# Fitting a minibinder to Nocardia RNA polymerase subunit beta

A phenylalanine sits on a helix of this target, with an isoleucine and an alanine beside it and arginines scattered nearby. The protein is the beta subunit of DNA-directed RNA polymerase from Nocardia, though the sequence may cover only one domain. The binder has 63 residues, arranged as two helices joined by a loop.

Target sequence: MSVCDFYRRVCDLPAEVNPPHLGRITLRAGRVCGLMMPAFIGSEVKAWMHRAGQQTGPVLTHPRSQRWTFLTAPDLPEDIRLFAEMSRLSVSILRAGEIALPGPGQRPGLFRAWVHPPRDPYRPQGRLVVEAIRRCAAQHTRQRWAVKAPPPVPPQAGR

Starting binder: MKKLLEKEIEKSKAVIQEIVPIIAKMEDQEEVSPEDDKEYKKLIREQNKLKKIIDILASIYFS

Structure prediction before any mutation:
């Protein structure tokens, strides 16, 4: 079974070889969506989902841009408030177009790789991943905001 | 006022959606010329600028 056939038949991913002369495998987003975020946020999101007892599903890494993409169901609404919120966090919602997948012949560590490889048709709802993003972002923001506030100065702090 | 803000947000969103696949293709290149790296960085800066514009406008729109 080819890698592309594995993605299509076992993982239920709309994958195809494109372009054929490079042997690249791409997924056409639509019935599968992506949430692409900075790797440091992605790792926190993955850890949070794990602690919450949730399967993360397939997660790609993009080494050159240091971003992770969670593959999800297409449940997220077309909502400009959601788009603005995700954009503020450098999270891209991928609803259409092509998503490059790891394939044969690519160099390890230079191209797309799996942080968590697909093994079956399972993908989390986008809403679950967005909730995890919001939880991680809220914790991150409060910590930075608290650090930036000047500490209370006792009457004779050792200056 | 909200109609105008919504139009400007959608305009910026549309430009981001146009440049995202271009950036993605550049990120998939194994070897990057200095000219391609310069164009990549330019597109990243443009995307970040548009994201900041959307953040400001959405903040006003939903206030």
């Amino acid at each position: 079974m080819s890698v592309c056939d594995f993605y299509r038949r076992v993982c239920d991913l709309p994958a195809e070889v494109n372009p054929p002369h490079l042997g690249r495998i791409t997924l056409r987003a639509g019935r599968v969506c992506g949430l692409m975020m900075p790797a440091f946020i992605g790792s926190e999101v993955k850890a949070w989902m794990h602690r919450a007892g949730q399967q993360t599903g397939p997660v790609l890494t993009h080494p050159r841009s240091q971003r992770w993409t969670f593959l999800t169901a297409p449940d997220l609404p077309e909502d400009i408030r959601l788009f603005a919120e995700m954009s503020r966090l450098s999270v891209s919602i991928l609803r259409a177009g092509e998503i490059a997948l790891p394939g044969p012949g690519q160099r390890p560590g230079l191209f797309r790789a799996w942080v968590h490889p697909p093994r079956d048709p399972y993908r989390p709802q986008g809403r679950l991943v967005v909730e995890a993003i919001r939880r991680c972002a809220a914790q991150h923001t409060r910590q930075r905001w608290a650090v930036k506030a000047p500490p209370p100065v006792p009457p004779q702090a050792g200056r | 006022m909200k109609k105008l803000l919504e139009k400007e947000i959608e305009k910026s969103k549309a430009v981001i959606q146009e440049i995202v696949p271009i950036i993605a293709k550049m990120e998939d290149q194994e070897e990057v010329s200095p000219e391609d790296d310069k164009e990549y960085k330019k597109l990243i800066r443009e995307q970040n600028k548009l994201k900041k514009i959307i953040d400001i406008l959405a903040s006003i729109y939903f206030s």

The structures here are all predicted, and each verdict on binding is computed from them rather than measured. Every mutant is built on and compared with the baseline, the best design so far.

## 1. F62R

The binder's Phe62, at the end of its second helix, rests against the target's Ile80 and Arg81. With F62R, predicted binding worsens.

The mutant has no reliably modelled position on the target. Arginine probably suits this spot poorly, since it replaces a hydrophobic ring and brings positive charge toward Arg81. The starting design remains the baseline.

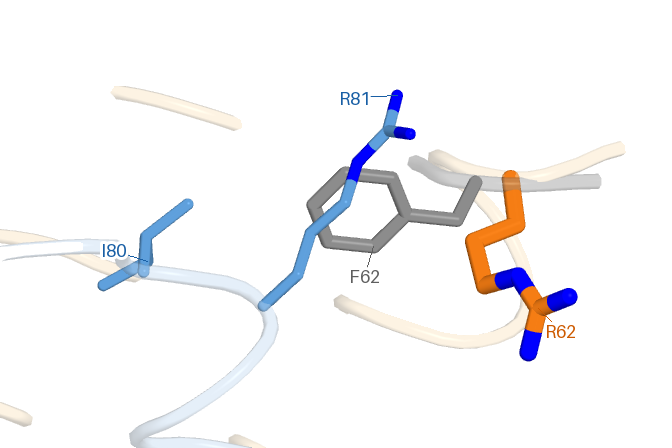
F62R beside the target's Ile80 and Arg81, with the old side chain in gray, the new one in orange and target residues in blue. Dashes in these pictures mark polar contacts in a single prediction; only those that persist from model to model count as bonds in the text.

## 2. D28E, D55E and A58S

The binder's loop residue Asp28 makes a backbone hydrogen bond with the target's Arg24 and a salt bridge with Arg112. On the binder's second helix, Asp55 pairs with the target's Arg88, and Ala58 grazes its Ala84. The computed verdict on the three swaps is a loss.

The complex has no dependable arrangement. Longer acids may misalign the salt bridges, or serine may weaken the helix, but the effects cannot be separated. None is kept.

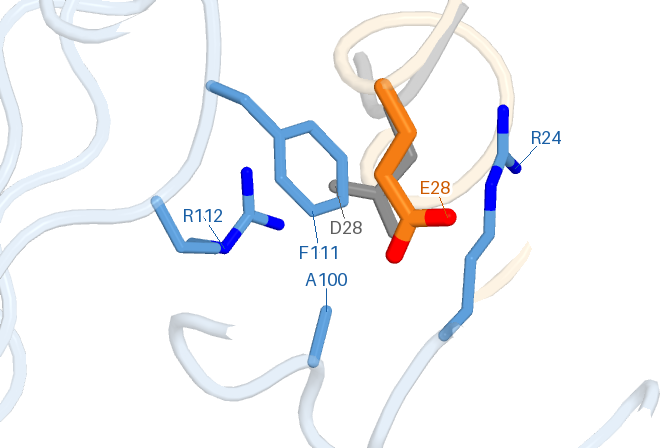
D28E with the target's Arg24, Ala100, Phe111 and Arg112.

## 3. I54V

Ile54, on the binder's second helix, lies against the target's Phe83 and Ala84. Predicted binding after I54V is much stronger.

Valine touches the same two residues, and the binder's distant Asp28 gains a hydrogen bond to the target's His62. Losing one methyl group may let the helices sit together more comfortably, though the local contacts do not explain so large a gain. Val54 joins the baseline.

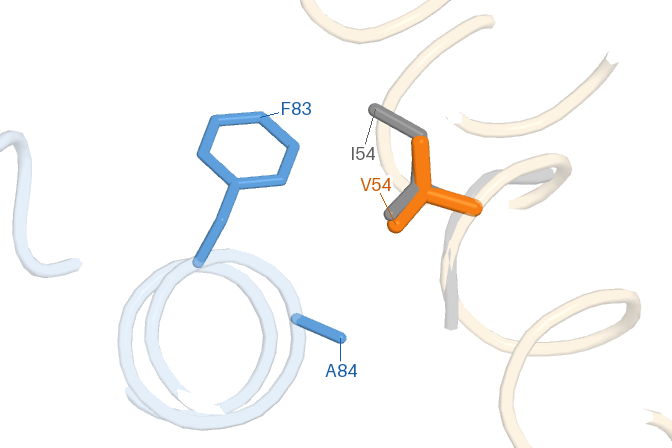
I54V against the target's Phe83 and Ala84.

## 4. A24N

Ala24, late in the binder's first helix, only brushes the target's Arg112. With A24N, modelled binding improves.

Asparagine reaches the target's Met36, the binder shifts, and its Gln29 gains a backbone hydrogen bond to the target's Arg64. The larger side chain plausibly fills space that alanine left empty. Asn24 is carried forward.

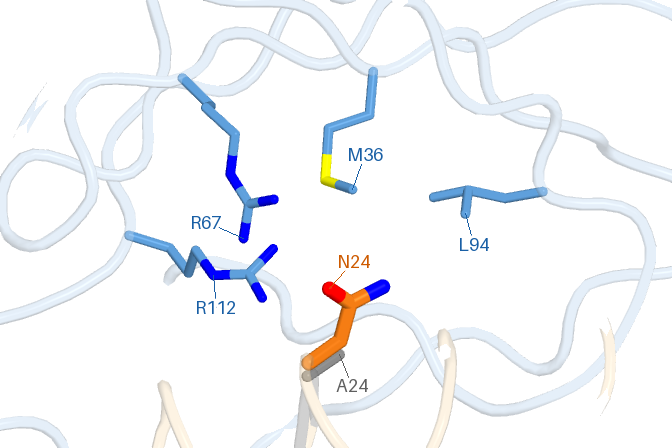
A24N among the target's Met36, Arg67, Leu94 and Arg112.

## 5. K51R

In the current baseline, Lys51 on the binder's second helix makes only glancing contact with the target's Ser87. The predicted verdict on K51R is a gain.

Arginine leans on the target's Ser90 and hydrogen-bonds to Ser92. The binder shifts again, bringing its Asp55 against the target's Arg88. Arginine's reach and multiple hydrogen-bond donors seem to suit these serines well enough to offset the like charge of the target's nearby Arg67. Arg51 enters the baseline.

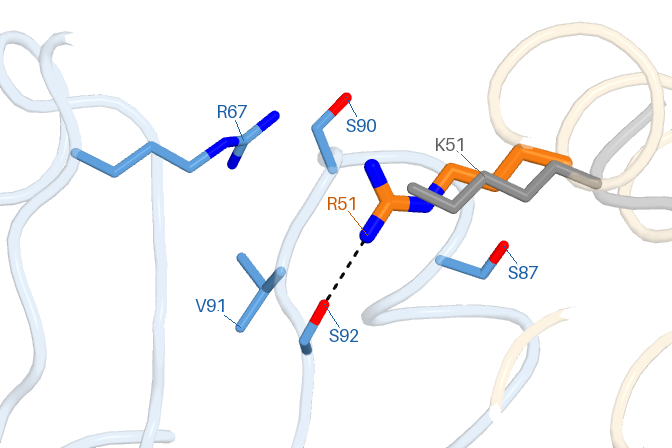
K51R near the target's Arg67, Ser87, Ser90, Val91 and Ser92.

## 6. F62W

The binder's Phe62 still covers the target's Ile80 and Arg81. Expected binding after F62W is about the same.

Tryptophan keeps both contacts and adds no new partner. Together with F62R, this suggests that the site favors an aromatic face but has little use for a bigger one. Phe62 stays.

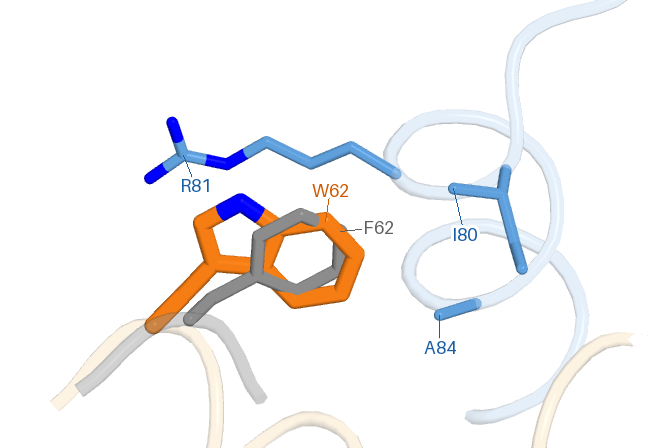
F62W beside the target's Ile80, Arg81 and Ala84.

## 7. Q29E

Gln29, in the binder's loop, has a backbone hydrogen bond with the target's Arg64. With Q29E, predicted binding holds about steady.

Glutamate only skims Arg64. An acid beside an arginine looks attractive, but no salt bridge forms, and any general attraction may merely offset the lost hydrogen bond. The baseline is unchanged.

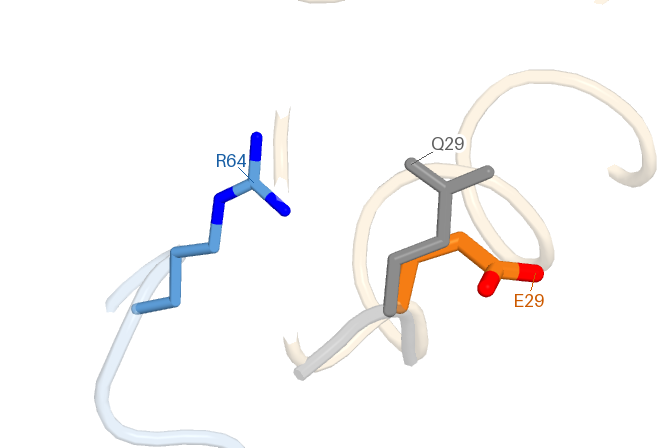
Q29E next to the target's Arg64.

## 8. Q17M

Gln17, midway along the binder's first helix, has no lasting contact with the target. The computed verdict on Q17M is neutral.

Methionine finds no steady partner either, which probably explains why trading a polar side chain for a greasy one matters so little in this arrangement. The baseline keeps Gln17.

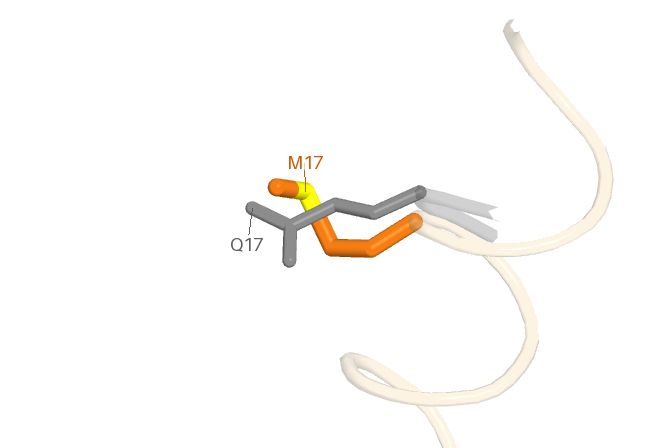
Q17M, with no target residue close enough to be drawn.

## 9. E27D

Glu27 closes the binder's first helix and shares a backbone hydrogen bond with the target's Arg64. Predicted binding after E27D is essentially the same.

Aspartate preserves that bond and adds one to the target's Ser65, without a net benefit. Either acid appears acceptable here, and Glu27 stays.

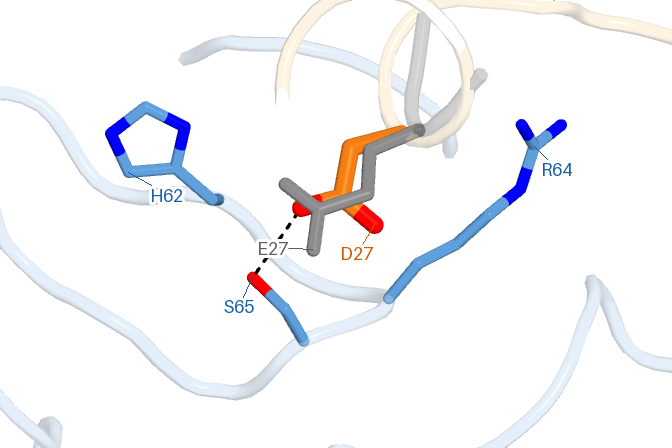
E27D with the target's His62, Arg64 and Ser65.

## 10. K13L, E30R and R51T

Lys13, on the binder's first helix, forms a salt bridge with the target's Glu78 and lies across Phe83. The binder's loop residue Glu30 touches the target's Phe111, while its Arg51 engages the target's Ser90 and Ser92. With these three swaps, modelled binding worsens sharply.

Leu13 contacts Phe83 and Ala84 but cannot form the salt bridge, and Thr51 merely brushes Ser87. Arg30 keeps Phe111 and hydrogen-bonds to the backbone of the target's Leu22. Elsewhere, the binder's Gln17 bonds to the backbone of the target's Ile93, but Asn24 loses Met36 and Val54 loses Phe83. The missing polar contacts at 13 and 51 are plausible causes, though neither is isolated here. All three swaps are dropped.

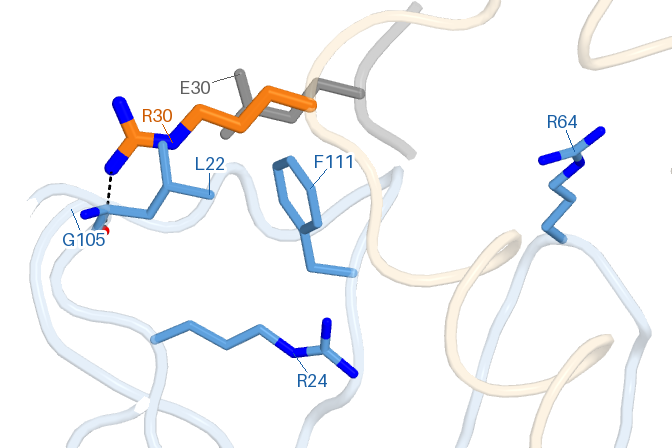
E30R among the target's Leu22, Arg24, Arg64, Gly105 and Phe111.

## 11. E6D

Glu6, early in the binder's first helix, lightly touches the target's Ile80. The predicted verdict on E6D is a loss.

Aspartate has no steady contact with the target. The charge is unchanged, so the cost may come from aspartate's weaker taste for helices or from the lost touch on Ile80. Glu6 is retained.

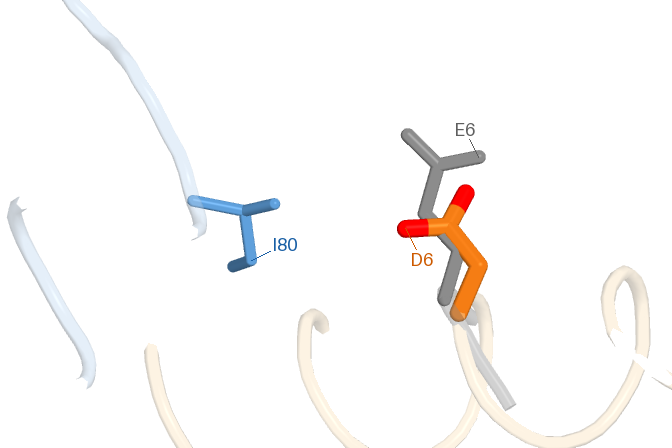
E6D near the target's Ile80.

## 12. K13I

The binder's Lys13, with its stem on the target's Phe83 and its tip paired with Glu78, now changes alone. Predicted binding after K13I is much weaker.

Isoleucine contacts the target's Ile80 and Phe83, but the salt bridge is gone, and the binder's Val54 slips off Phe83. Leucine lost the same contacts in mutant 10. The likely lesson is that hydrophobic contact alone cannot replace lysine's combination of stem and charge. Lys13 stays.

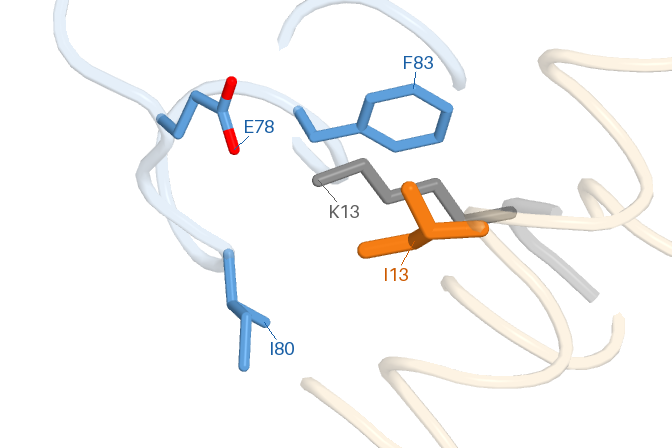
K13I with the target's Glu78, Ile80 and Phe83.

## 13. P34E, I44M and V54I

All three positions lie on the binder's second helix. Pro34 and Ile44 have no stable target contacts, while Val54 sits against the target's Phe83 and Ala84. With these swaps, computed binding worsens.

Glu34 and Met44 remain out of contact, and Ile54 has the same partners as valine, so the contacts offer no explanation. The result agrees with the preference for valine in mutant 3, although the other swaps may contribute. The baseline stands.

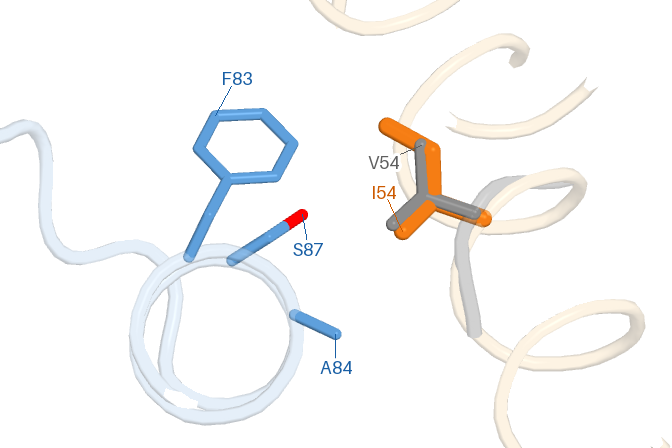
V54I beside the target's Phe83, Ala84 and Ser87.

## 14. N24T, E27R and V32I

The binder's Asn24 rests on the target's Met36, its Glu27 has a backbone hydrogen bond with the target's Arg64, and its loop residue Val32 grazes that same arginine. The predicted verdict is a large loss.

Thr24 hardly reaches Met36, and Ile32 still just grazes Arg64. Arg27 gives up the hydrogen bond and lies against the target's Ser65, close to the positive Arg67. The binder's Glu30 picks up a backbone bond to Arg64. Charge repulsion and looser packing could both contribute, and none of the swaps is kept.

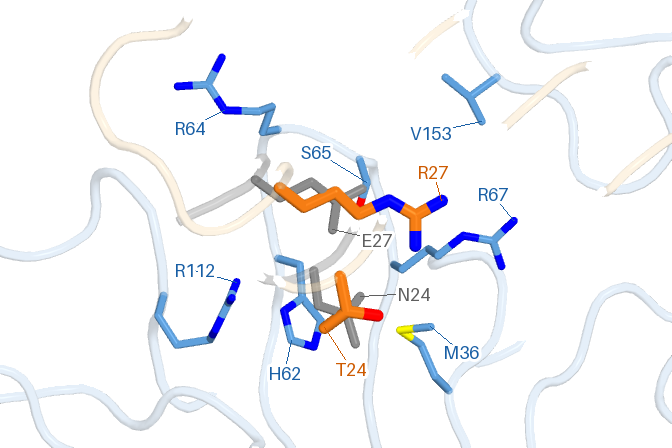
E27R and N24T near the target's Met36, His62, Arg64, Ser65, Arg67 and Arg112.

## 15. E6A

The binder's Glu6 sits at the edge of the target's Ile80. Expected binding after E6A is about the same.

Alanine keeps that faint contact, so the negative charge seems dispensable. Glutamate and alanine both favor helices and both touch Ile80, either of which could explain why they fare better than aspartate. The baseline keeps Glu6.

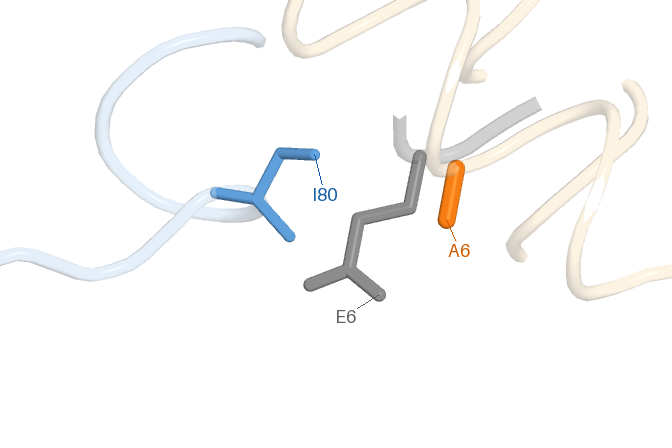
E6A near the target's Ile80.

## 16. A14P, Q17M and Q29E

Ala14 and Gln17, on the binder's first helix, make no steady target contact, while its Gln29 has a backbone hydrogen bond with the target's Arg64. With the three swaps together, predicted binding improves.

The binder settles into a shifted position. Pro14 stays clear of the target, Met17 now meets the target's Ala96, and Glu29 keeps the bond to Arg64. The binder's Lys2 gains contact with the target's Ile80, and its Ile9 and Ser12 with Phe83, while Asn24 leaves Met36 and Val54 leaves Phe83.

Q17M and Q29E were each neutral alone. Proline may bend the helix into a better fit, but it is never tested by itself, so the credit belongs to the combination. All three are kept.

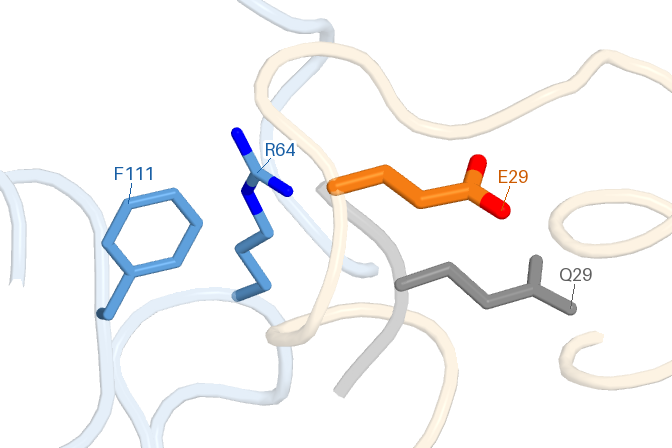
Q29E with the target's Arg64 and Phe111.

## What this target wants

Mutant 16 is the best design overall, carrying A14P, Q17M, A24N, Q29E, K51R and I54V. It has a confidently modelled interface and is predicted to bind far better than the start.

Final binder: MKKLLEKEIEKSKPVIMEIVPIINKMEDEEEVSPEDDKEYKKLIREQNKLRKIVDILASIYFS

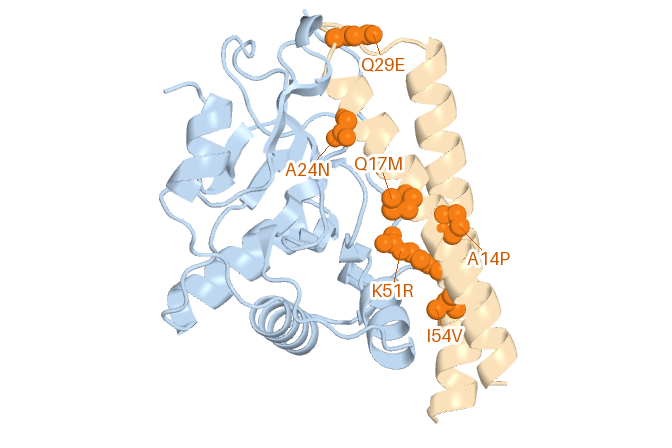
The whole final complex, with the target in pale blue, the binder in pale orange and side chains that differ from the start as orange spheres.

The predictions favor hydrophobic cover for the target's helix around Ile80, Phe83 and Ala84. The binder supplies it with Ile9, Ile16, a compact valine at 54 and an aromatic ring at 62. At 13 they favor lysine, which lies on Phe83 while pairing with the target's Glu78. At 51 they favor arginine, which hydrogen-bonds along the target's Ser87, Ser90 and Ser92, with the binder's Asp55 pairing with Arg88 nearby.

Farther along, the binder's Met17, Val20 and Ile23 meet the target's Ala96, Leu94 and Met36, respectively. Asparagine suits position 24, where it ends up bonding to the backbone of the target's Glu98 and Ala100. The binder's acidic stretch from 27 to 30 faces the target's Arg24, Arg64 and Arg112, holding them through salt bridges and backbone hydrogen bonds.

The predictions argue against a purely hydrophobic residue at 13, arginine at 62, aspartate at 6 and the extra bulk of isoleucine at 54. Arginine at 27 or 30 and threonine at 24 or 51 also deserve caution, though they appear only in combined swaps.